A tyrosine near the C-terminus of the target, an FlhC family transcriptional regulator from Chromatiaceae, marked a site that combined hydrophobic side chains with several arginines. The binder was an 83-residue helical miniprotein. All structures and binding outcomes here came from computation, and none was measured in an experiment.

Target: MSTLERHHRFALAIRLIGHHTKLSIVHAATAVRLETLRRLYREIHERPPRGGPLANSVGTVAKTRGQQAHASLFARLYLARQGPVLDQAIDYLALTDAYDLYLALLPGGSRPLLPINLAWAVASDLRSGQASFSRCPRCDVQYLLMHTGSLGLRCPICALYVRA

Starting binder: MDIKEIVEEVFEAVVEKVDEEKKARGDDDDDDDDDEVLSLDVKALKKILDKLSSSLSEEDAPELAFAVNLRLVYYREEKKEKQ

Computed backbone of the complex, before any changes:
Amino acid sequence: MSTLERHHRFALAIRLIGHHTKLSIVHAATAVRLETLRRLYREIHERPPRGGPLANSVGTVAKTRGQQAHASLFARLYLARQGPVLDQAIDYLALTDAYDLYLALLPGGSRPLLPINLAWAVASDLRSGQASFSRCPRCDVQYLLMHTGSLGLRCPICALYVRA
Amino acid sequence: MDIKEIVEEVFEAVVEKVDEEKKARGDDDDDDDDDEVLSLDVKALKKILDKLSSSLSEEDAPELAFAVNLRLVYYREEKKEKQ
């Protein structure tokens, strides 16, 4: 492994850890040893990394139309960077760049409803076909349809407007 | 101009146009439009983008449309909280 390649892998690991990404995901993305990732996490956050299992699908965790809207924005940004062939291996640079842009596009003061670990679940579901894009016939937005969840077929933008 | 700036400019243009339409209607006597949907379809977005700049590709329009529409949802929620 070249020195430049090692630098790029560590740089990506630091970015992902900054978002509190589960270290199993960071390891998959970077091939950096888990022991090293735990040390980096403690240096960056001054606390131990959180454990716990990965989500089986985004649809089982994202239960509100607000969460679906945030997932849809991320998913569109991710598609543009990952490319149209979604059933291939996740490009973790594309995922991380899309997540940074998702955060940047939120209005100031608004709370991000999509943590990066759920954004990873979006990417994973797009790869497996457990989520896909659909187009709203009313407002023409492209949104994330989560095939394994309880949310209905209305796009999240229209659904949020009707909620009052 | 980056995508965040374009989203902010498009959002402001849409809000300004809606406010102009409300003033033209004489809206002080009519309250039953409180829950009117503010949305931006891709065709309307392309028209606004043509007026602002031609630097963005057609491939960027869907992510811009979603980002602007999400901001419009939050804008509507903010106005309701102030009532």
């Amino acid at each position: 492994m070249s020195t430049l390649e090692r630098h790029h892998r560590f740089a990506l690991a630091i970015r992902l850890i900054g978002h509190h990404t589960k270290l199993s995901i960071v390891h998959a993305a970077t091939a950096v040893r888990l022991e090293t990732l735990r040390r980096l996490y403690r240096e960056i956050h001054e606390r131990p990394p959180r454990g716990g299992p990965l989500a089986n699908s985004v649809g089982t965790v994202a239960k509100t139309r607000g969460q679906q809207a945030h997932a849809s924005l991320f998913a569109r940004l991710y598609l543009a960077r990952q490319g149209p062939v979604l059933d291939q291996a996740i490009d973790y640079l594309a995922l991380t760049d899309a997540y940074d842009l998702y955060l940047a596009l939120l209005p100031g003061g608004s709370r991000p409803l999509l943590p990066i670990n759920l954004a990873w679940a979006v990417a994973s579901d797009l790869r497996s076909g457990q989520a896909s894009f659909s187009r709203c016939p009313r407002c023409d937005v492209q949104y994330l349809l989560m095939h394994t969840g309880s949310l209905g077929l209305r796009c999240p933008i229209c659904a949020l407007y009707v909620r009052a | 101009m980056d995508i965040k700036e374009i989203v902010e400019e498009v959002f402001e243009a849409v809000v300004e146009k809606v406010d102009e339409e409300k003033k033209a209607r004489g809206d002080d006597d009519d309250d039953d439009d409180d829950d009117e949907v503010l949305s931006l379809d891709v065709k309307a977005l392309k028209k606004i983008l043509d007026k602002l700049s031609s630097s963005l590709s057609e491939e960027d329009a869907p992510e811009l449309a979603f980002a602007v529409n999400l901001r419009l949802v939050y804008y509507r929620e903010e106005k309701k909280e102030k009532q």

At the start, binder F66 in helix 3 lay among target A69, S72, L73, V141, Y143, P156 and I157. Helix 1 touched target L101, A104 and L105, and helix 2 reached the tyrosine, Y161. Each trial mutated the template, meaning the best binder so far.

## Trial 1: E59M+R76H

In helix 3, binder E59 grazed target R76, while the binder's own R76 packed against target Y161 and hydrogen-bonded to its backbone. The variant ranked worse and was dropped. M59 only brushed target L77 and L105. H76 kept the packing but not the hydrogen bond, perhaps for lack of reach, though either mutation could have been responsible.

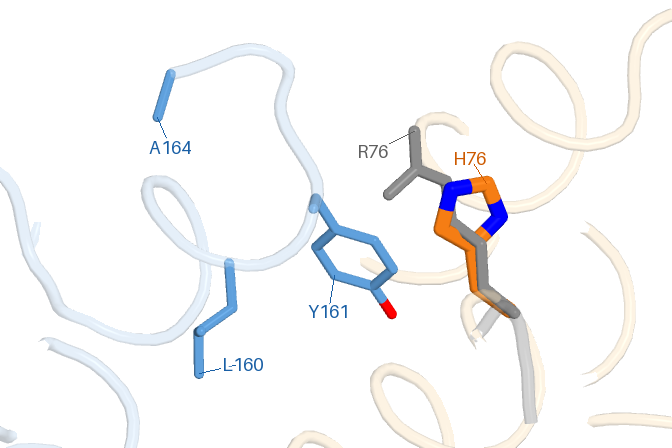
R76H near target L160, Y161 and A164, with the old side chain gray, the new one orange and target residues blue. Throughout, dashed lines are the polar contacts of just the one model drawn; the text counts only contacts that most of the models share.

## Trial 2: E59D+A65R+Y74F

Binder E59 grazed target R76, A65 had no stable contact, and Y74 hydrogen-bonded to target H70 and touched P107. The predicted effect was strongly positive, and this became the template. D59 still grazed target R76, F74 lost its contacts, and R65 packed against target D140 and V141. In helix 2, binder D34 gained target Y161 and V162, and D35 made a backbone hydrogen bond to R138. The longer side chain at 65 and the new helix 2 contacts may have helped, but no mutation was tested alone.

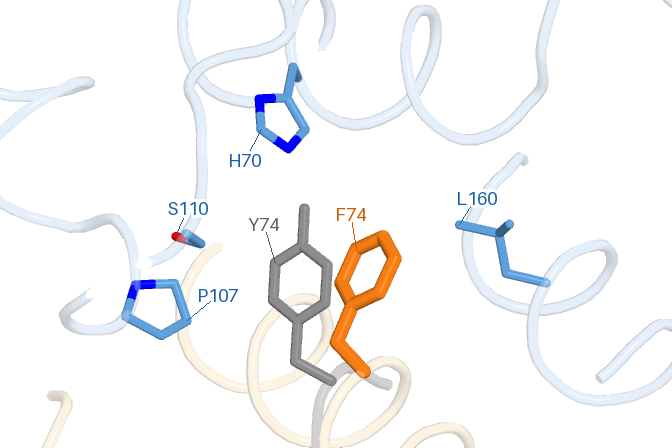
Y74F with target H70, P107, S110 and L160.

## Trial 3: P62A+L70M+R71A

Along helix 3, binder P62 rested on target R76 and L70 on H70. Binder R71 hydrogen-bonded to the backbone of target L105 and L106 and packed against P107. The variant was far inferior by the score, with no reliable pose. Alanine cannot make arginine's side-chain hydrogen bonds, a plausible cost, although the other mutations may have contributed.

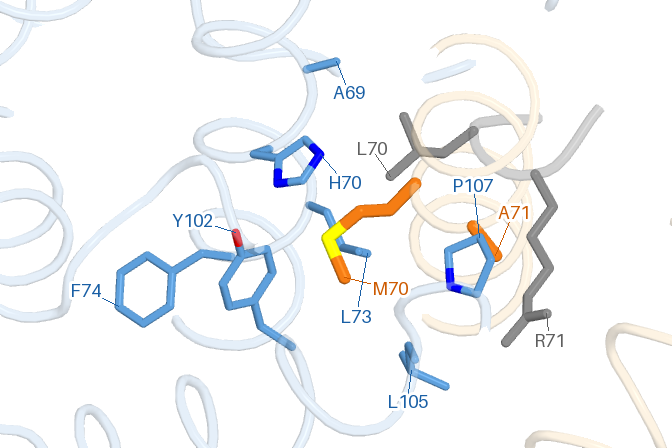
L70M and R71A overlaid on the template's pose, near target H70, L73, L105 and P107.

## Trial 4: D34M+R71K

Binder D34 lay against target Y161 and V162, and R71 met the L105–P107 stretch. This pair ranked far worse and could not be placed with confidence. Lysine kept the charge, so arginine's broad, flat guanidinium group may have mattered, unless D34M was at fault.

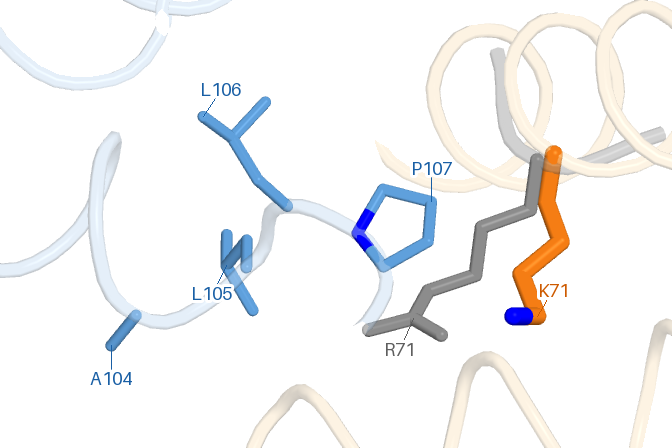
R71K overlaid on the template's pose, beside target A104 through P107.

## Trial 5: P62E+E63Q

Binder P62 touched target R76, while E63 packed against L77 and formed a salt bridge with R81. The variant ranked better and became the template. E62 contacted target R76 and Q142 and formed a salt bridge with R135. Q63 hydrogen-bonded to target R81 and packed against R76, L77 and A80. Binder D59 also gained a salt bridge with target R76. Together, the mutations probably positioned the binder's acids better against this basic patch.

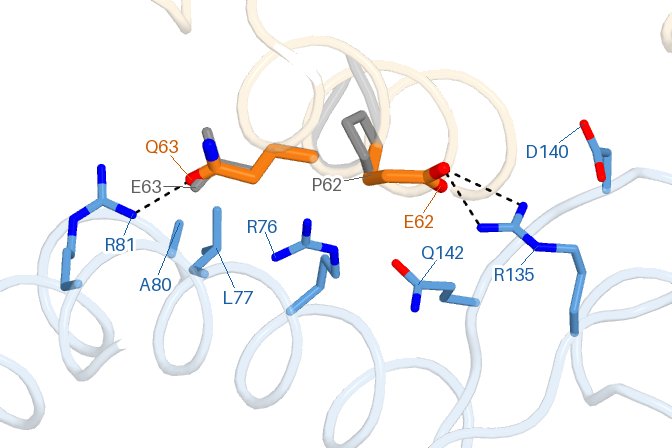
P62E and E63Q among target R76, L77, R81, R135 and Q142.

## Trial 6: L38Q+R71N

In helix 2, binder L38 packed against target R138, C158 and Y161, while R71 bonded to the L105 backbone and touched P107. The predicted effect was strongly negative, and no dependable pose emerged. Glutamine may have been too polar for leucine's place, but the simultaneous loss of arginine confounded that reading.

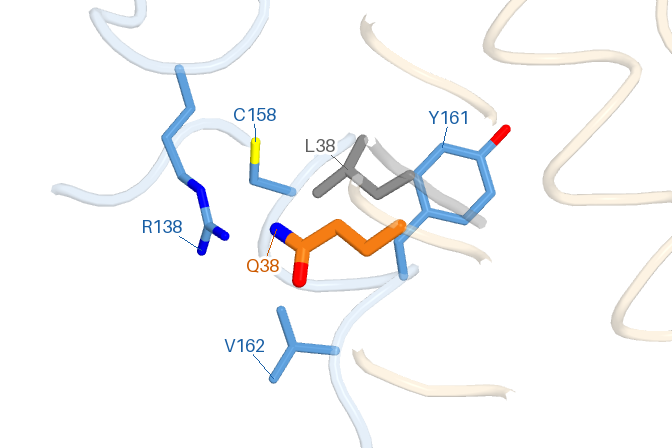
L38Q with target R138, C158, Y161 and V162.

## Trial 7: R71N+K82A

Binder R71 contacted target L105 and P107, whereas K82, near the binder's end, had no lasting contact. The result ranked far worse. N71 preserved both the hydrogen bond and the packing, and A82 stayed uninvolved. Elsewhere, binder D41, D59 and E62 lost packing against target Y161, A80 and Q142, respectively. R71N was the likelier cause, though its own contacts did not explain the drop.

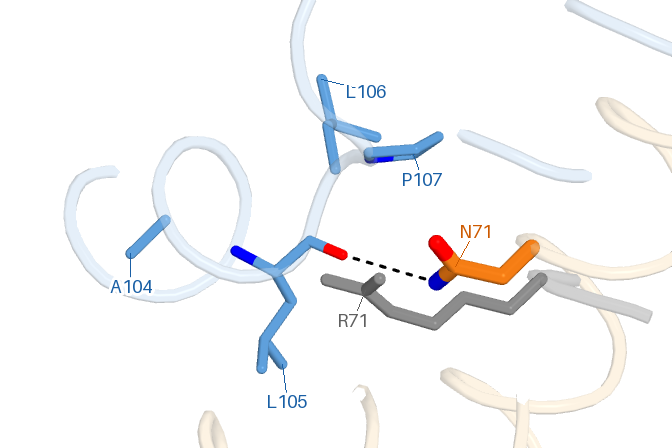
R71N beside target A104 through P107.

## Trial 8: F11V+D34P

Binder F11 in helix 1 had no steady partner on the target, and D34 touched V162. The score was about unchanged, so the template stayed. V11 remained out of contact and P34 still touched target V162, suggesting that this contact did not need an acid.

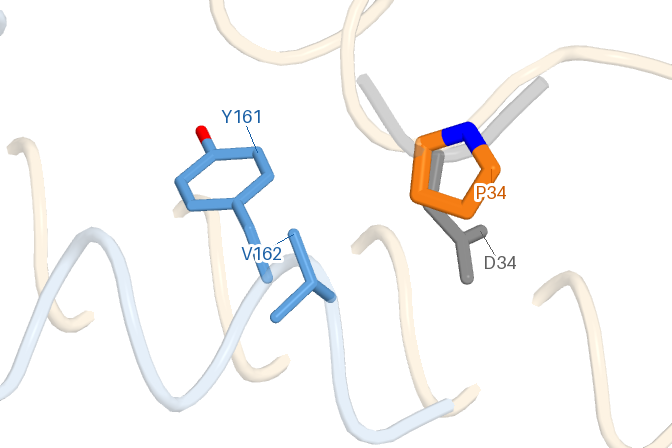
D34P near target Y161 and V162.

## Trial 9: D34P+K43P+R71N

Binder D34 touched target V162, K43 in helix 2 had no stable contact, and R71 met L105 and P107. By the score, the combination was far inferior. N71 kept its contacts, but neither proline engaged the target, and binder D35 and L38 lost their hold on target R138. Proline at 43 may have distorted helix 2, adding to any cost of R71N.

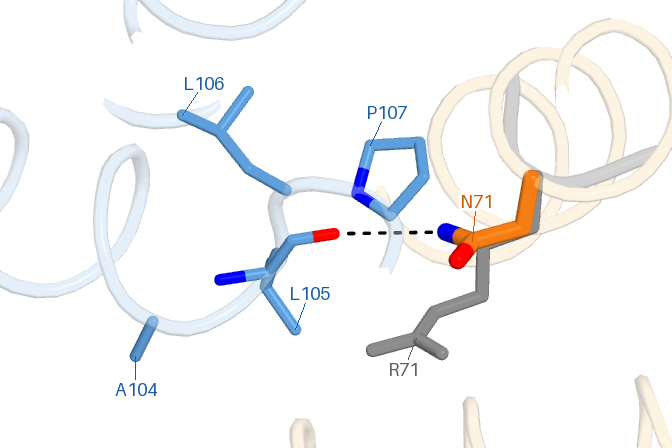
R71N with target A104, L105, L106 and P107.

## Trial 10: K46R+R71N

Binder K46 in helix 2 made no persistent contact, while R71 lay against target L105 and P107. The variant ranked far worse, and its placement was uncertain. Because K46R was a conservative change at a noncontacting position, suspicion again fell on R71N.

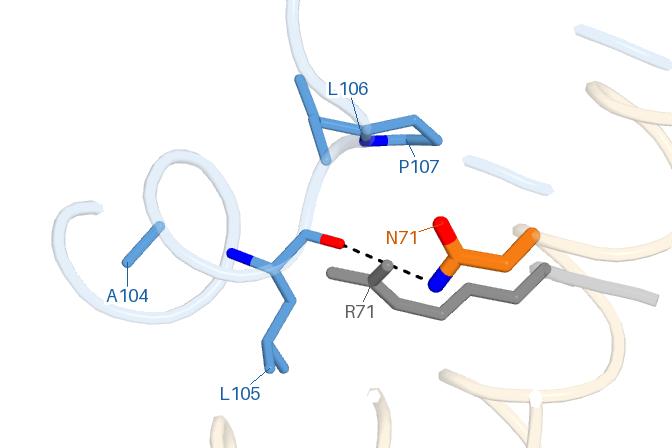
R71N next to the target's A104–P107 stretch.

## Trial 11: V7T+E58L

Binder V7 in helix 1 packed against target L105, and E58 in helix 3 skimmed target R76. The predicted effect was neutral, and neither mutation was kept. Threonine, similar in shape to valine, retained the packing, and L58 remained peripheral. Binder R71 lost its hydrogen bond to target L105, so that bond alone probably did not account for arginine's apparent value.

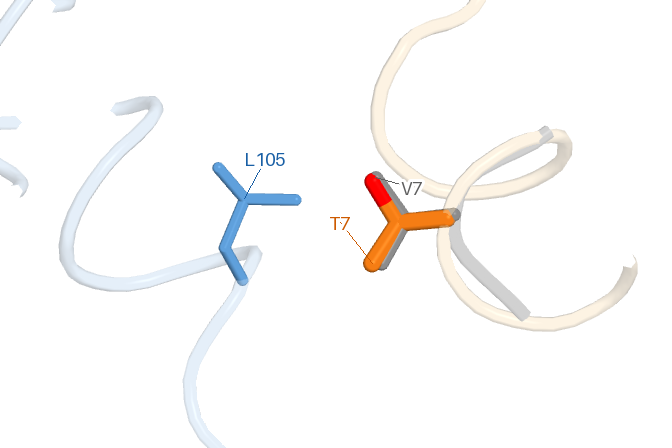
V7T beside target L105.

## Trial 12: L38I+R65V

Binder L38 sat against target R138, C158 and Y161. Binder R65 packed against target D140 and V141, close to the like charge of R135. The pair was far inferior by the score and yielded no trustworthy pose. Isoleucine's different branching may have fitted poorly, or valine may have been too short to replace arginine's packing.

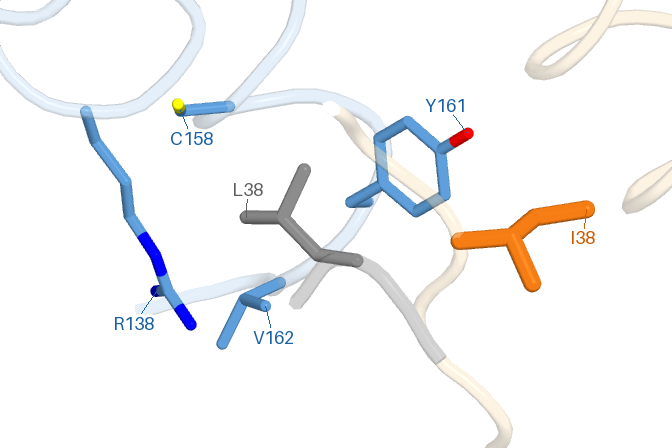
L38I overlaid on the template's pose, with target R138, C158, Y161 and V162.

## Trial 13: D34S+E62R+R76Q

Binder D34 touched target V162, E62 paired with R135 and contacted target R76 and Q142, and binder R76 grazed Y161. The predicted effect was strongly negative, with no reliable pose. Charge reversal at 62, near the target's arginines, was a likely cause but was not isolated.

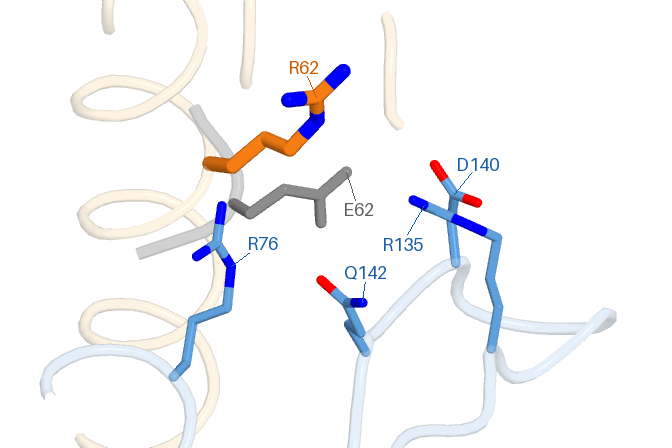
E62R near target R76, R135, D140 and Q142.

## Trial 14: I3L+L38P+L72I

Binder I3 packed against target L101, L38 against R138, C158 and Y161, and L72 only brushed Y161. This variant ranked far worse. I72 packed against target Y161, but L3 made only glancing contacts and P38 none that lasted. Binder D35 and S39 lost their polar bonds to target R138, suggesting that proline disturbed this part of helix 2.

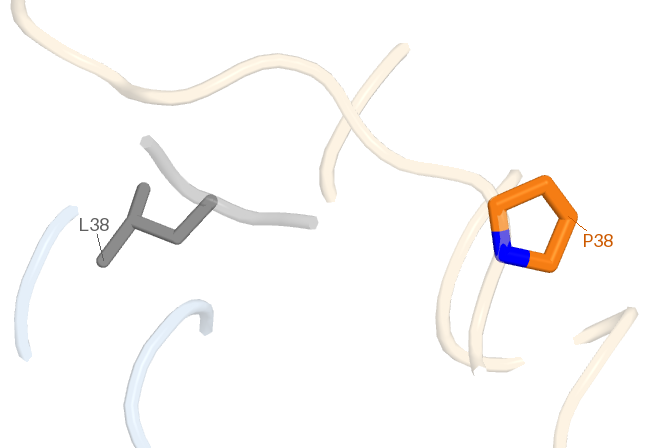
L38P, with the earlier binder overlaid on the new pose.

## Trial 15: L38Y+D59S+R71F

Binder L38 contacted target R138, C158 and Y161, D59 paired with target R76 and touched A80, and R71 met L105 and P107. The variant was far inferior by the score and could not be positioned confidently. Added bulk at 38, the removed acid at 59 and the missing guanidinium at 71 could each have contributed.

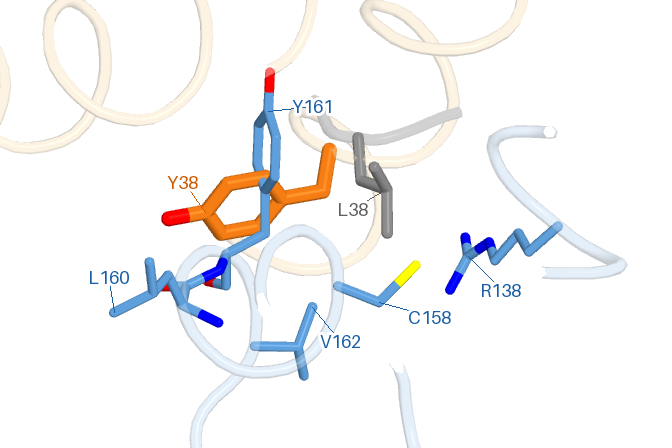
L38Y overlaid on the template's pose, among target R138, C158, L160, Y161 and V162.

## Final design

The best design was the template from trial 5, carrying E59D+P62E+E63Q+A65R+Y74F. It ranked far better than the start, and its interface was predicted with confidence.

Final binder: MDIKEIVEEVFEAVVEKVDEEKKARGDDDDDDDDDEVLSLDVKALKKILDKLSSSLSEDDAEQLRFAVNLRLVFYREEKKEKQ

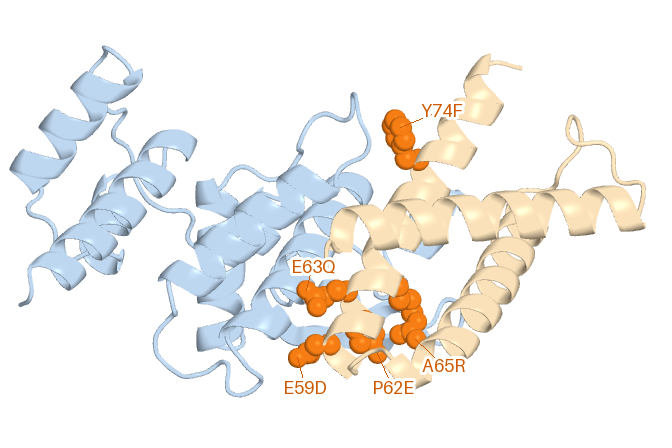
The final complex, with the target pale blue, the binder pale orange and side chains that differ from the start as orange spheres.

The predictions favored an interface carried by helix 3, with helix 2 holding target R138 and Y161 and helix 1 resting on L101 and L105. Aromatic F66 occupied the hydrophobic center around target L73, V141, Y143 and I157, although it was never varied. The favored partners for target R76, R135 and R81 were binder D59, E62 and Q63, respectively: acids and a neutral hydrogen-bonding side chain. Binder R65 supplied a long side chain against target D140 and V141.

The predictions also favored keeping leucine at binder position 38 and arginine at 71. Every variant replacing either ranked far worse, even with conservative substitutions, though always alongside other mutations. Binder positions 7, 11, 34 and 58 tolerated at least one change. The computed results argued against a positive charge at 62 and against proline at 38 or 43.